Substitutions in a nanobody against bacterial cytidine deaminase

The surface that this nanobody covered on bacterial cytidine deaminase centred on the enzyme's N-terminal helix and a neighbouring strand, with a second helix at the edge. It presented a mixture of charged, polar and hydrophobic side chains.

Target sequence: MEKEKLVRAAYQAKEFSYAPYSNFHVGAALLGESGRVYLGCNIENAAFSPTNCAERTAVFKAVSEGERKFKAIALAGDKEEYLTPCGVCRQVMAEFCDPGDFQVICAKNETDFRVYTLQELFPEGFSPENL

Starting nanobody sequence: EVQLVESGGGLVQPGRSLTLSCAASGFTVSNDLMTWYRQAPGKQRELVAFILDGQIGYADSVKGRFTISRDNAKNSIYLQMNSLRPEDTALYYCAALPLSFDEDVEAKLYWGQGTQVTVSS

Here is the predicted structure of the unmutated complex.
């Protein structure tokens, strides 16, 4: 139930994607510990490397509003495939999220999705604990 | 039971303003993803604006002219439509995706019946 709600919110966020170069649109819905949901979408750049993923857009929005603890994130894309985050986005999530508890919901469609922990997607990841 | 009731539509001249209302029952608008859609005759339904907490987005065609807002006390959302154009003529729908897990409602998108806006000389 909660996961389906986040997946559907991620699909709505996808509608605002700025993806003129890849034509691949991604939405994200980030659930904070507060119960608030923060929406994000991918924002491409002509130089490519400054492109900002949907996950990062949602996380940075939440952090800039003062929330730094998160329960789950849902990702939704254009293809009928389970969408997983890229390595950079896994690293960004590792900064704020408990790898054993934080859930990454990778949607194939609005009713078909897989759930991973961040640990499962980013084993032995670098985090503030390594400093 | 979830219900969404739109009101405020009508016939107006180009350049004028209208305010649409969407009254919700069976859930609380304050924590849910609320969206205005519109559908012109013979066209696909398109997103106009959404609100989720402080997160607000607009379709490019309405940016700077339309404003979405929420009144938690009346459990309602509004769409202030300024500088109306003939191409804004459409049936306007309110839609809700309940996101609060304190609410006993299905995790699906709920629709109102729509309110007609006609912009004509």
């Amino acid at each position: 139930m909660e996961k389906e709600k986040l997946v559907r919110a991620a699909y709505q966020a996808k509608e605002f994607s700025y993806a003129p170069y890849s034509n691949f649109h991604v939405g994200a819905a980030l659930l904070g510990e507060s119960g608030r949901v923060y929406l994000g979408c991918n924002i491409e750049n002509a130089a490519f490397s400054p492109t900002n993923c949907a996950e990062r857009t949602a996380v940075f929005k939440a952090v800039s509003e003062g929330e730094r603890k998160f329960k789950a994130i849902a990702l939704a894309g254009d293809k009928e495939e389970y969408l997983t985050p890229c390595g950079v986005c896994r690293q960004v999530m590792a900064e704020f999220c408990d790898p054993g508890d934080f859930q990454v919901i990778c949607a194939k469609n609005e009713t078909d999705f897989r759930v991973y922990t961040l640990q499962e997607l980013f084993p032995e990841g670098f985090s503030p604990e390594n400093l | 039971e979830v219900q969404l009731v739109e009101s405020g539509g009508g016939l107006v001249q180009p350049g004028r303003s209208l305010t649409l209302s969407c009254a919700a029952s069976g859930f609380t608008v304050s924590n849910d993803l609320m969206t205005w859609y519109r559908q012109a005759p013979g066209k696909q339904r398109e997103l106009v604006a959404f609100i989720l907490d402080g997160q607000i987005g607009y379709a490019d065609s309405v940016k700077g002219r339309f404003t979405i807002s929420r009144d938690n006390a009346k459990n309602s959302i509004y769409l202030q439509m300024n500088s109306l154009r003939p191409e804004d003529t459409a049936l306007y729908y309110c839609a809700a995706l309940p996101l609060s897990f304190d609410e006993d409602v299905e995790a699906k998108l709920y629709w109102g019946q729509g309110t007609q806006v006609t912009v004509s000389s």

Nothing here was measured: the structures and effects on binding were a prediction model's guesses, presumably sensible ones. In each round a script made substitutions in the incumbent, the best design so far. Residues were numbered sequentially along each chain, not by an antibody scheme.

1. Y58G removed a CDR2 tyrosine that grazed target Phe16. The variant came out behind in the prediction and was dropped. It could not be placed on the target with confidence, perhaps because glycine loosened this part of the binder.

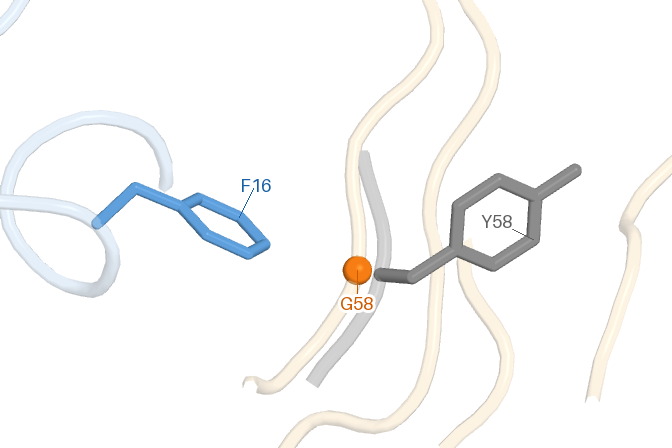
Y58G beside target Phe16, with the old side chain in gray, the new one in orange and the target in blue. Each close-up shows one of several predicted models, with close polar atoms joined by dashes; some don't hold up in repeat predictions, and the text doesn't count them.

2. V105L lengthened a CDR3 side chain that had no consistent contact with the target. Predicted binding was improved, and the variant became the incumbent. Leu105 just reached target Lys5, so the extra length may have helped, although so light a contact was thin evidence.

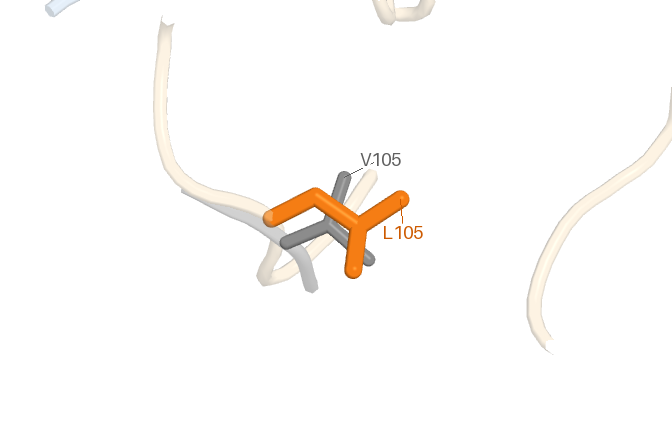
V105L, with no target residue near enough to draw.

3. S30D put a negative charge in place of a CDR1 serine that lay outside the interface. Predicted binding was unchanged, and serine stayed. The aspartate found no partner on the target either, which probably explained the tie.

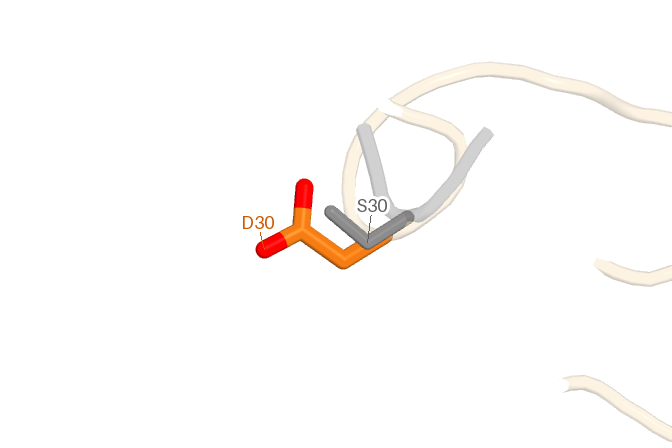
S30D, with no target residue in range.

4. F101V shrank a CDR3 residue whose ring rested against target Glu2 and Lys5. The two designs were about level by the score, so the incumbent stood. Valine made no lasting contact, and the backbone hydrogen bond from binder Ser100 to target Lys5 disappeared. These interactions apparently counted for little at this stage.

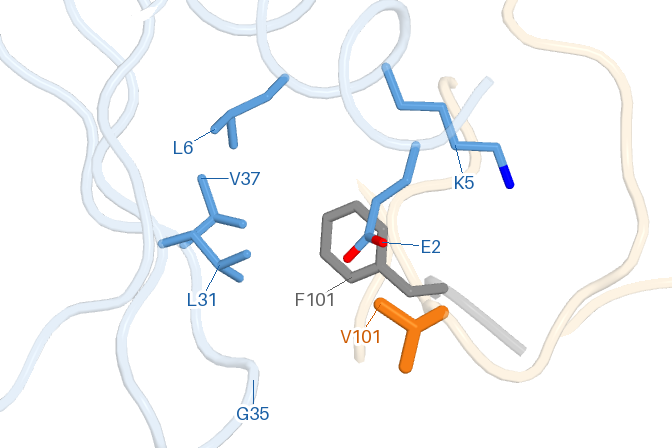
F101V among target Glu2, Lys5, Leu6, Leu31 and Val37.

5. Y58R exchanged the tyrosine at the edge of target Phe16 for arginine. The prediction hardly moved, and the substitution was not kept. Arginine brushed Phe16 much as tyrosine had. Together with round 1, this suggested that the position benefited from a substantial side chain, which did not have to be aromatic.

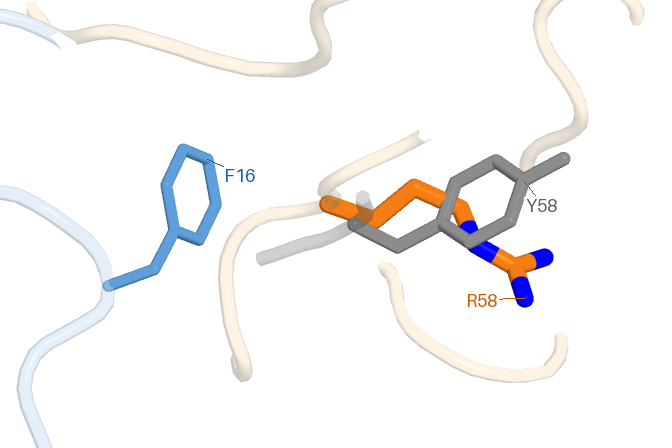
Y58R next to target Phe16.

6. F101R replaced the ring lying on target Glu2 and Lys5 with a flexible, positive side chain. It came out even in the prediction, and phenylalanine remained. Arg101 hydrogen-bonded to the backbone of target Ser34 but sat near the like charge of target Lys71. Binder Leu99 picked up target Met1, and a backbone hydrogen bond to target Lys5 came from binder Leu105 instead of Ser100. The gains and losses may have cancelled.

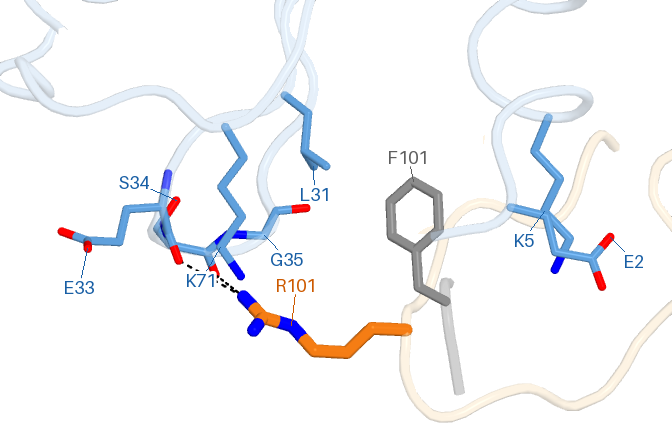
F101R with target residues including Glu2, Lys5, Ser34 and Lys71.

7. L109E introduced an acid in CDR3, where leucine lightly touched target Gln12. With predicted binding essentially the same, the incumbent was retained. Glutamate met Gln12 just as lightly, as expected of a peripheral position that tolerated either chemistry.

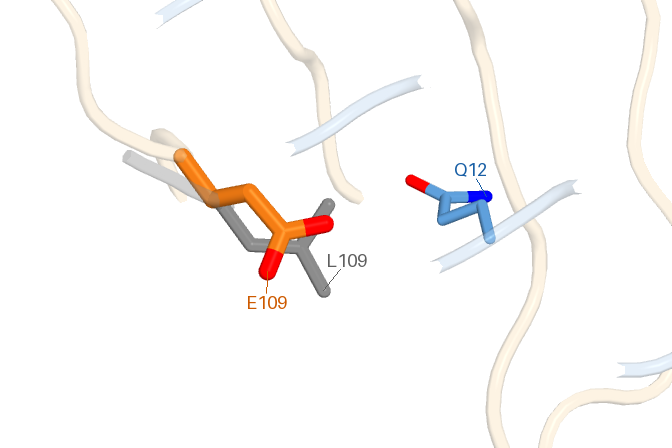
L109E near target Gln12.

8. G54S/L109D changed a CDR2 glycine with no regular target contact, along with the leucine bordering target Gln12. The pair was superior by the score, and both were carried forward. Ser54 hydrogen-bonded to target Glu65, while Asp109 made marginal contact with target Arg8. Binder Leu47 also settled against target Gln12, and the backbone of Leu105 hydrogen-bonded to target Lys5. The new hydrogen bonds and an acid near arginine were plausible contributors, but neither substitution was tested alone.

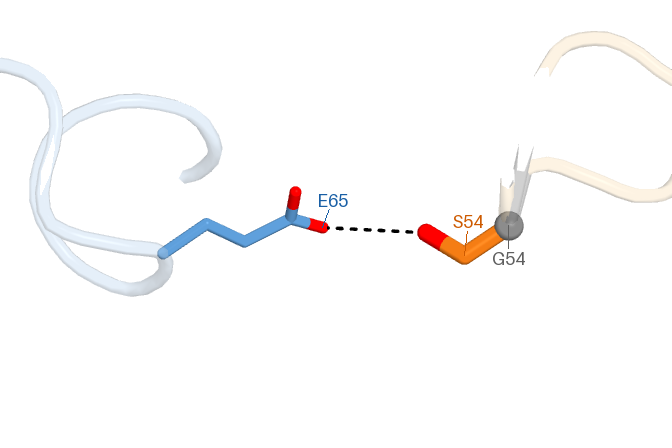
G54S beside target Glu65.

9. K108Q neutralized a CDR3 lysine that skimmed target Arg8. The variant was neither ahead nor behind in the prediction and was set aside. Glutamine kept the same faint contact, implying that any repulsion between the two positive charges had been minor.

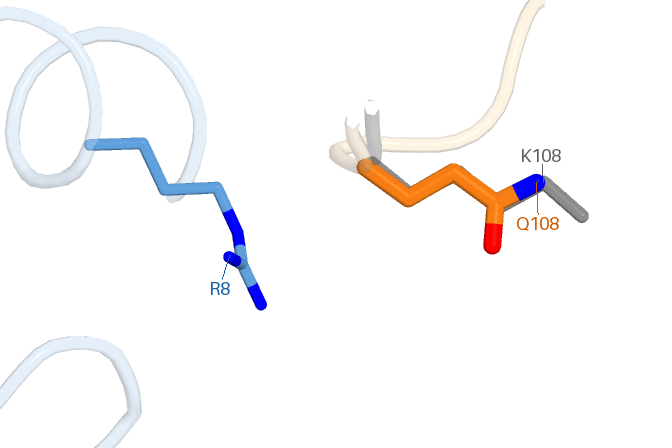
K108Q near target Arg8.

10. L97D placed aspartate where a CDR3 leucine lay against target Arg8 and Ala9. Predicted binding was greatly reduced, and leucine stayed. No reliable arrangement of the complex emerged. Leucine probably suited the alanine methyl group and the hydrocarbon stem of the arginine, where a carboxylate would be costly to bury.

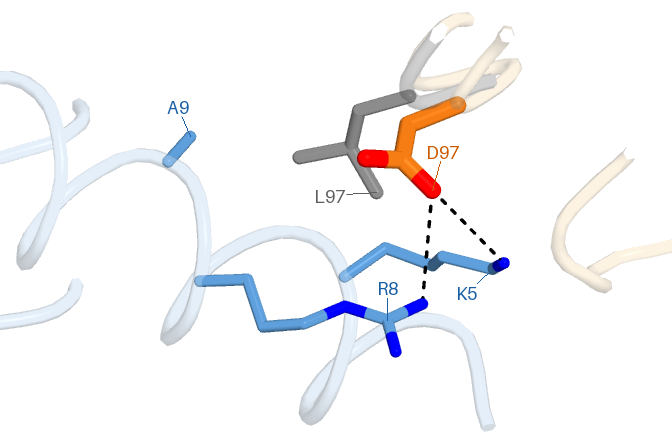
L97D with target Lys5, Arg8 and Ala9.

11. L52S put a small polar residue in place of the CDR2 leucine covering target Val37 and Leu39. This design fell far behind in the prediction and was discarded. Its position on the target was uncertain, most likely because serine could not supply the nonpolar bulk that matched these strand residues.

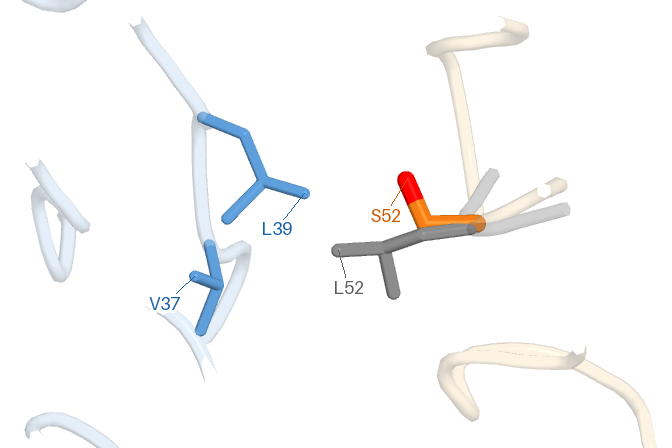
L52S facing target Val37 and Leu39.

12. S100G deleted the side chain of a CDR3 serine in slight contact with target Lys5. By the score it was a draw, leaving the incumbent in place. Glycine had no persistent contact, and binder Phe101 came off target Glu2. Neither loss seemed to matter much.

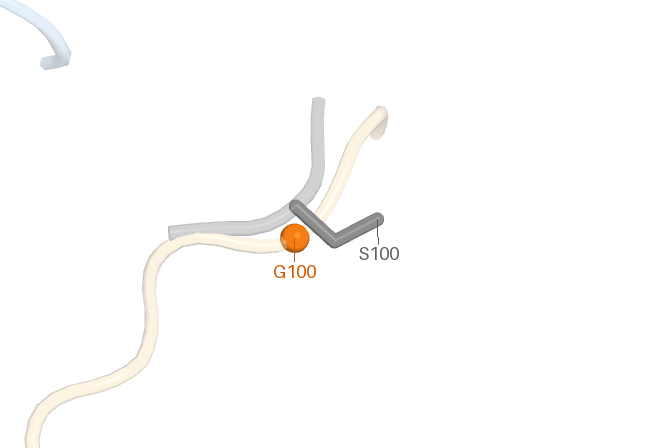
S100G, with no target residue close enough to show.

13. S100N gave the same serine, on the fringe of target Lys5, a larger amide side chain. The variant came out ahead in the prediction and took over as incumbent. Asn100 did not itself hold on to the target, but neighbouring Phe101 gained packing against target Lys5 and Leu6. The benefit may have been indirect, through a loop shape that seated the ring better.

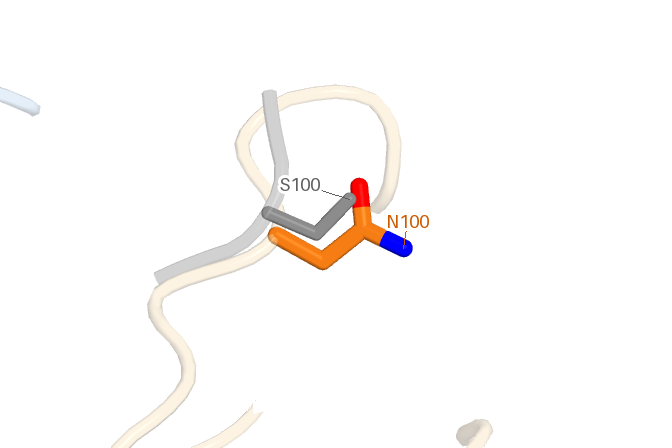
S100N, with no target residue within drawing distance.

14. K108R kept the positive charge of the lysine that skimmed target Arg8 but changed its shape. Predicted binding stayed about the same, and lysine was retained. Arginine touched Arg8 only faintly, like lysine and glutamine, so the position appeared to contribute little.

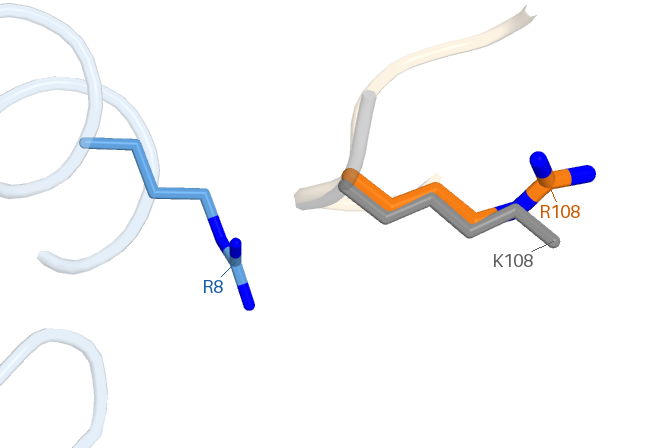
K108R near target Arg8.

15. L97D was tried again, this time with Asn100 present, replacing the leucine on target Arg8 and Ala9. It was far inferior by the score and was rejected. Both Asp97 and Asp109 formed salt bridges with target Arg8, but binder Ala107 lost its backbone hydrogen bond to that arginine, and Phe101 left target Leu6. Charge pairing apparently could not make up for the lost nonpolar packing and backbone bond.

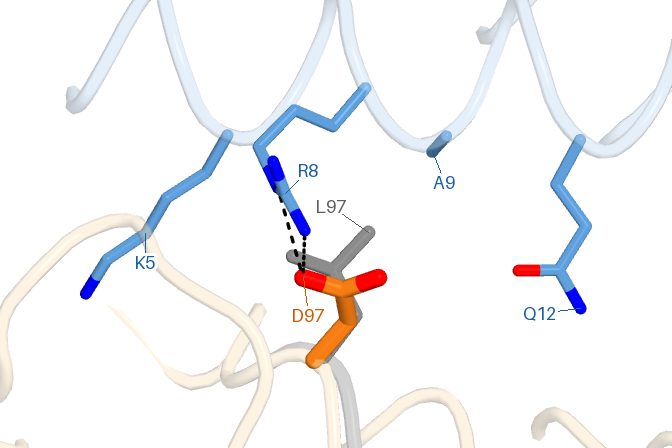
L97D with target Lys5, Arg8, Ala9 and Gln12.

16. P98Y/K108Q altered two CDR3 residues in glancing contact with target Lys5 and Arg8, respectively. Predicted binding was sharply reduced, and neither was kept. Both light contacts persisted, and binder Asp109 gained a salt bridge to target Arg8. However, binder Leu99 lost target Ala9, and Leu105 lost its backbone hydrogen bond to target Lys5. Since K108Q alone had been neutral in an earlier incumbent, P98Y was the likelier cause, perhaps because proline had braced the loop.

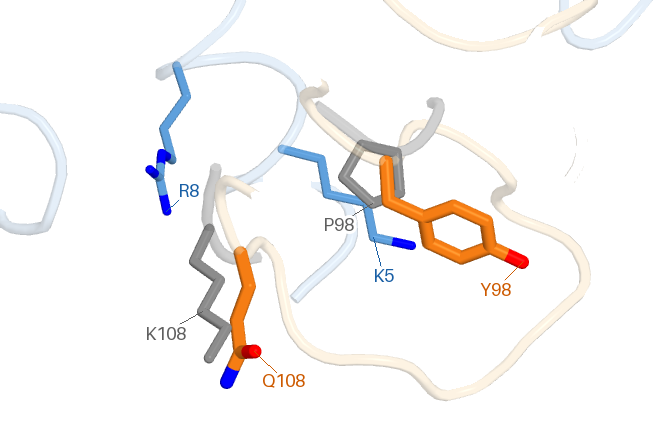
P98Y/K108Q beside target Lys5 and Arg8.

17. D32N removed the charge from a CDR1 aspartate that had no stable contact with the target. The variant proved superior by the score and became the incumbent. Asn32 also stayed off the target, while binder Pro98 now packed against target Lys5. A small shift in CDR3 was possible, but the contacts gave no direct explanation.

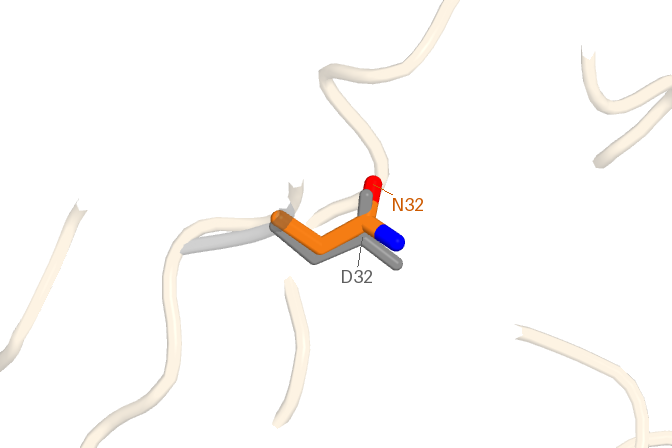
D32N, with no target residue near enough to appear.

18. Y58N/L99Y replaced both the tyrosine that grazed target Phe16 and the CDR3 leucine nestled among target Lys5, Ala9 and Val37. The pair came out far behind in the prediction, and the incumbent stood. The complex was too uncertain for its contacts to be read. Tyrosine may have been too bulky for the leucine's niche, but position 58 had also been sensitive in round 1, so the blame could not be assigned.

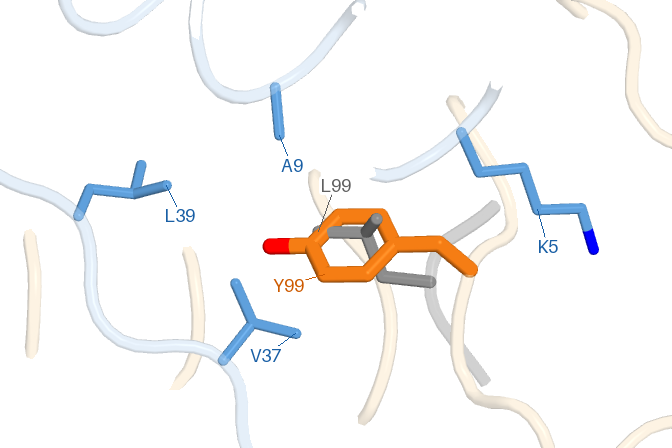
L99Y among target Lys5, Ala9, Val37 and Leu39.

The best design overall came from round 17 and carried D32N/G54S/S100N/V105L/L109D. It was far superior to the starting nanobody by the score, and its interface was predicted with confidence.

Final sequence: EVQLVESGGGLVQPGRSLTLSCAASGFTVSNNLMTWYRQAPGKQRELVAFILDSQIGYADSVKGRFTISRDNAKNSIYLQMNSLRPEDTALYYCAALPLNFDEDLEAKDYWGQGTQVTVSS

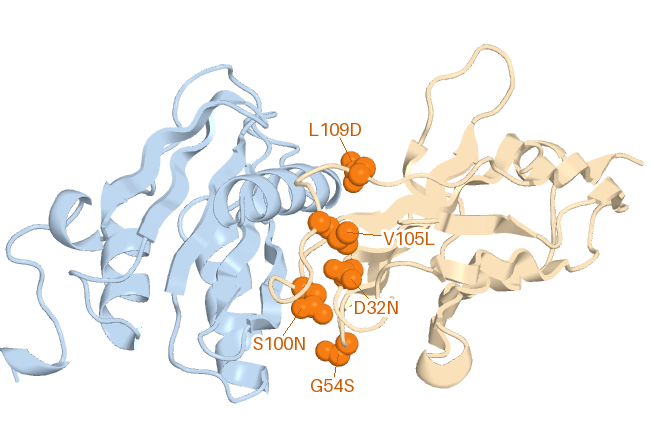
The whole final complex, with the target in pale blue, the binder in pale orange and the side chains that differ from the start as orange spheres.

The predictions favored a binder that laid medium-sized hydrophobic side chains across the target's first helix and adjoining strand: Leu97 on target Arg8 and Ala9, Leu52 on target Val37 and Leu39, and Leu99 bridging the two. Binder Leu33, Leu47 and Phe50 extended this cover toward target Gln12 and Phe16. Phe101 covered the start of the helix, although it had been replaceable before Asn100 was introduced.

Polar contacts surrounded this core in the final model. In CDR2, Gln55 hydrogen-bonded to the target's strand backbone and Lys61, Asp53 paired with target Arg36, and Ser54 hydrogen-bonded to target Glu65. Binder Thr35 bonded to target Gln12, and the CDR3 backbone at Leu105 and Ala107 engaged target Lys5 and Arg8. Asparagine was favored at binder positions 32 and 100 without any steady contact of its own, while positions 30 and 108 were indifferent to the single substitutions tried.

The predictions argued against a small polar residue at binder position 52, glycine at 58, and aspartate at 97 even when it gained a salt bridge. Less certainly, because each came in a pair, they also argued against tyrosine in place of Pro98 or Leu99.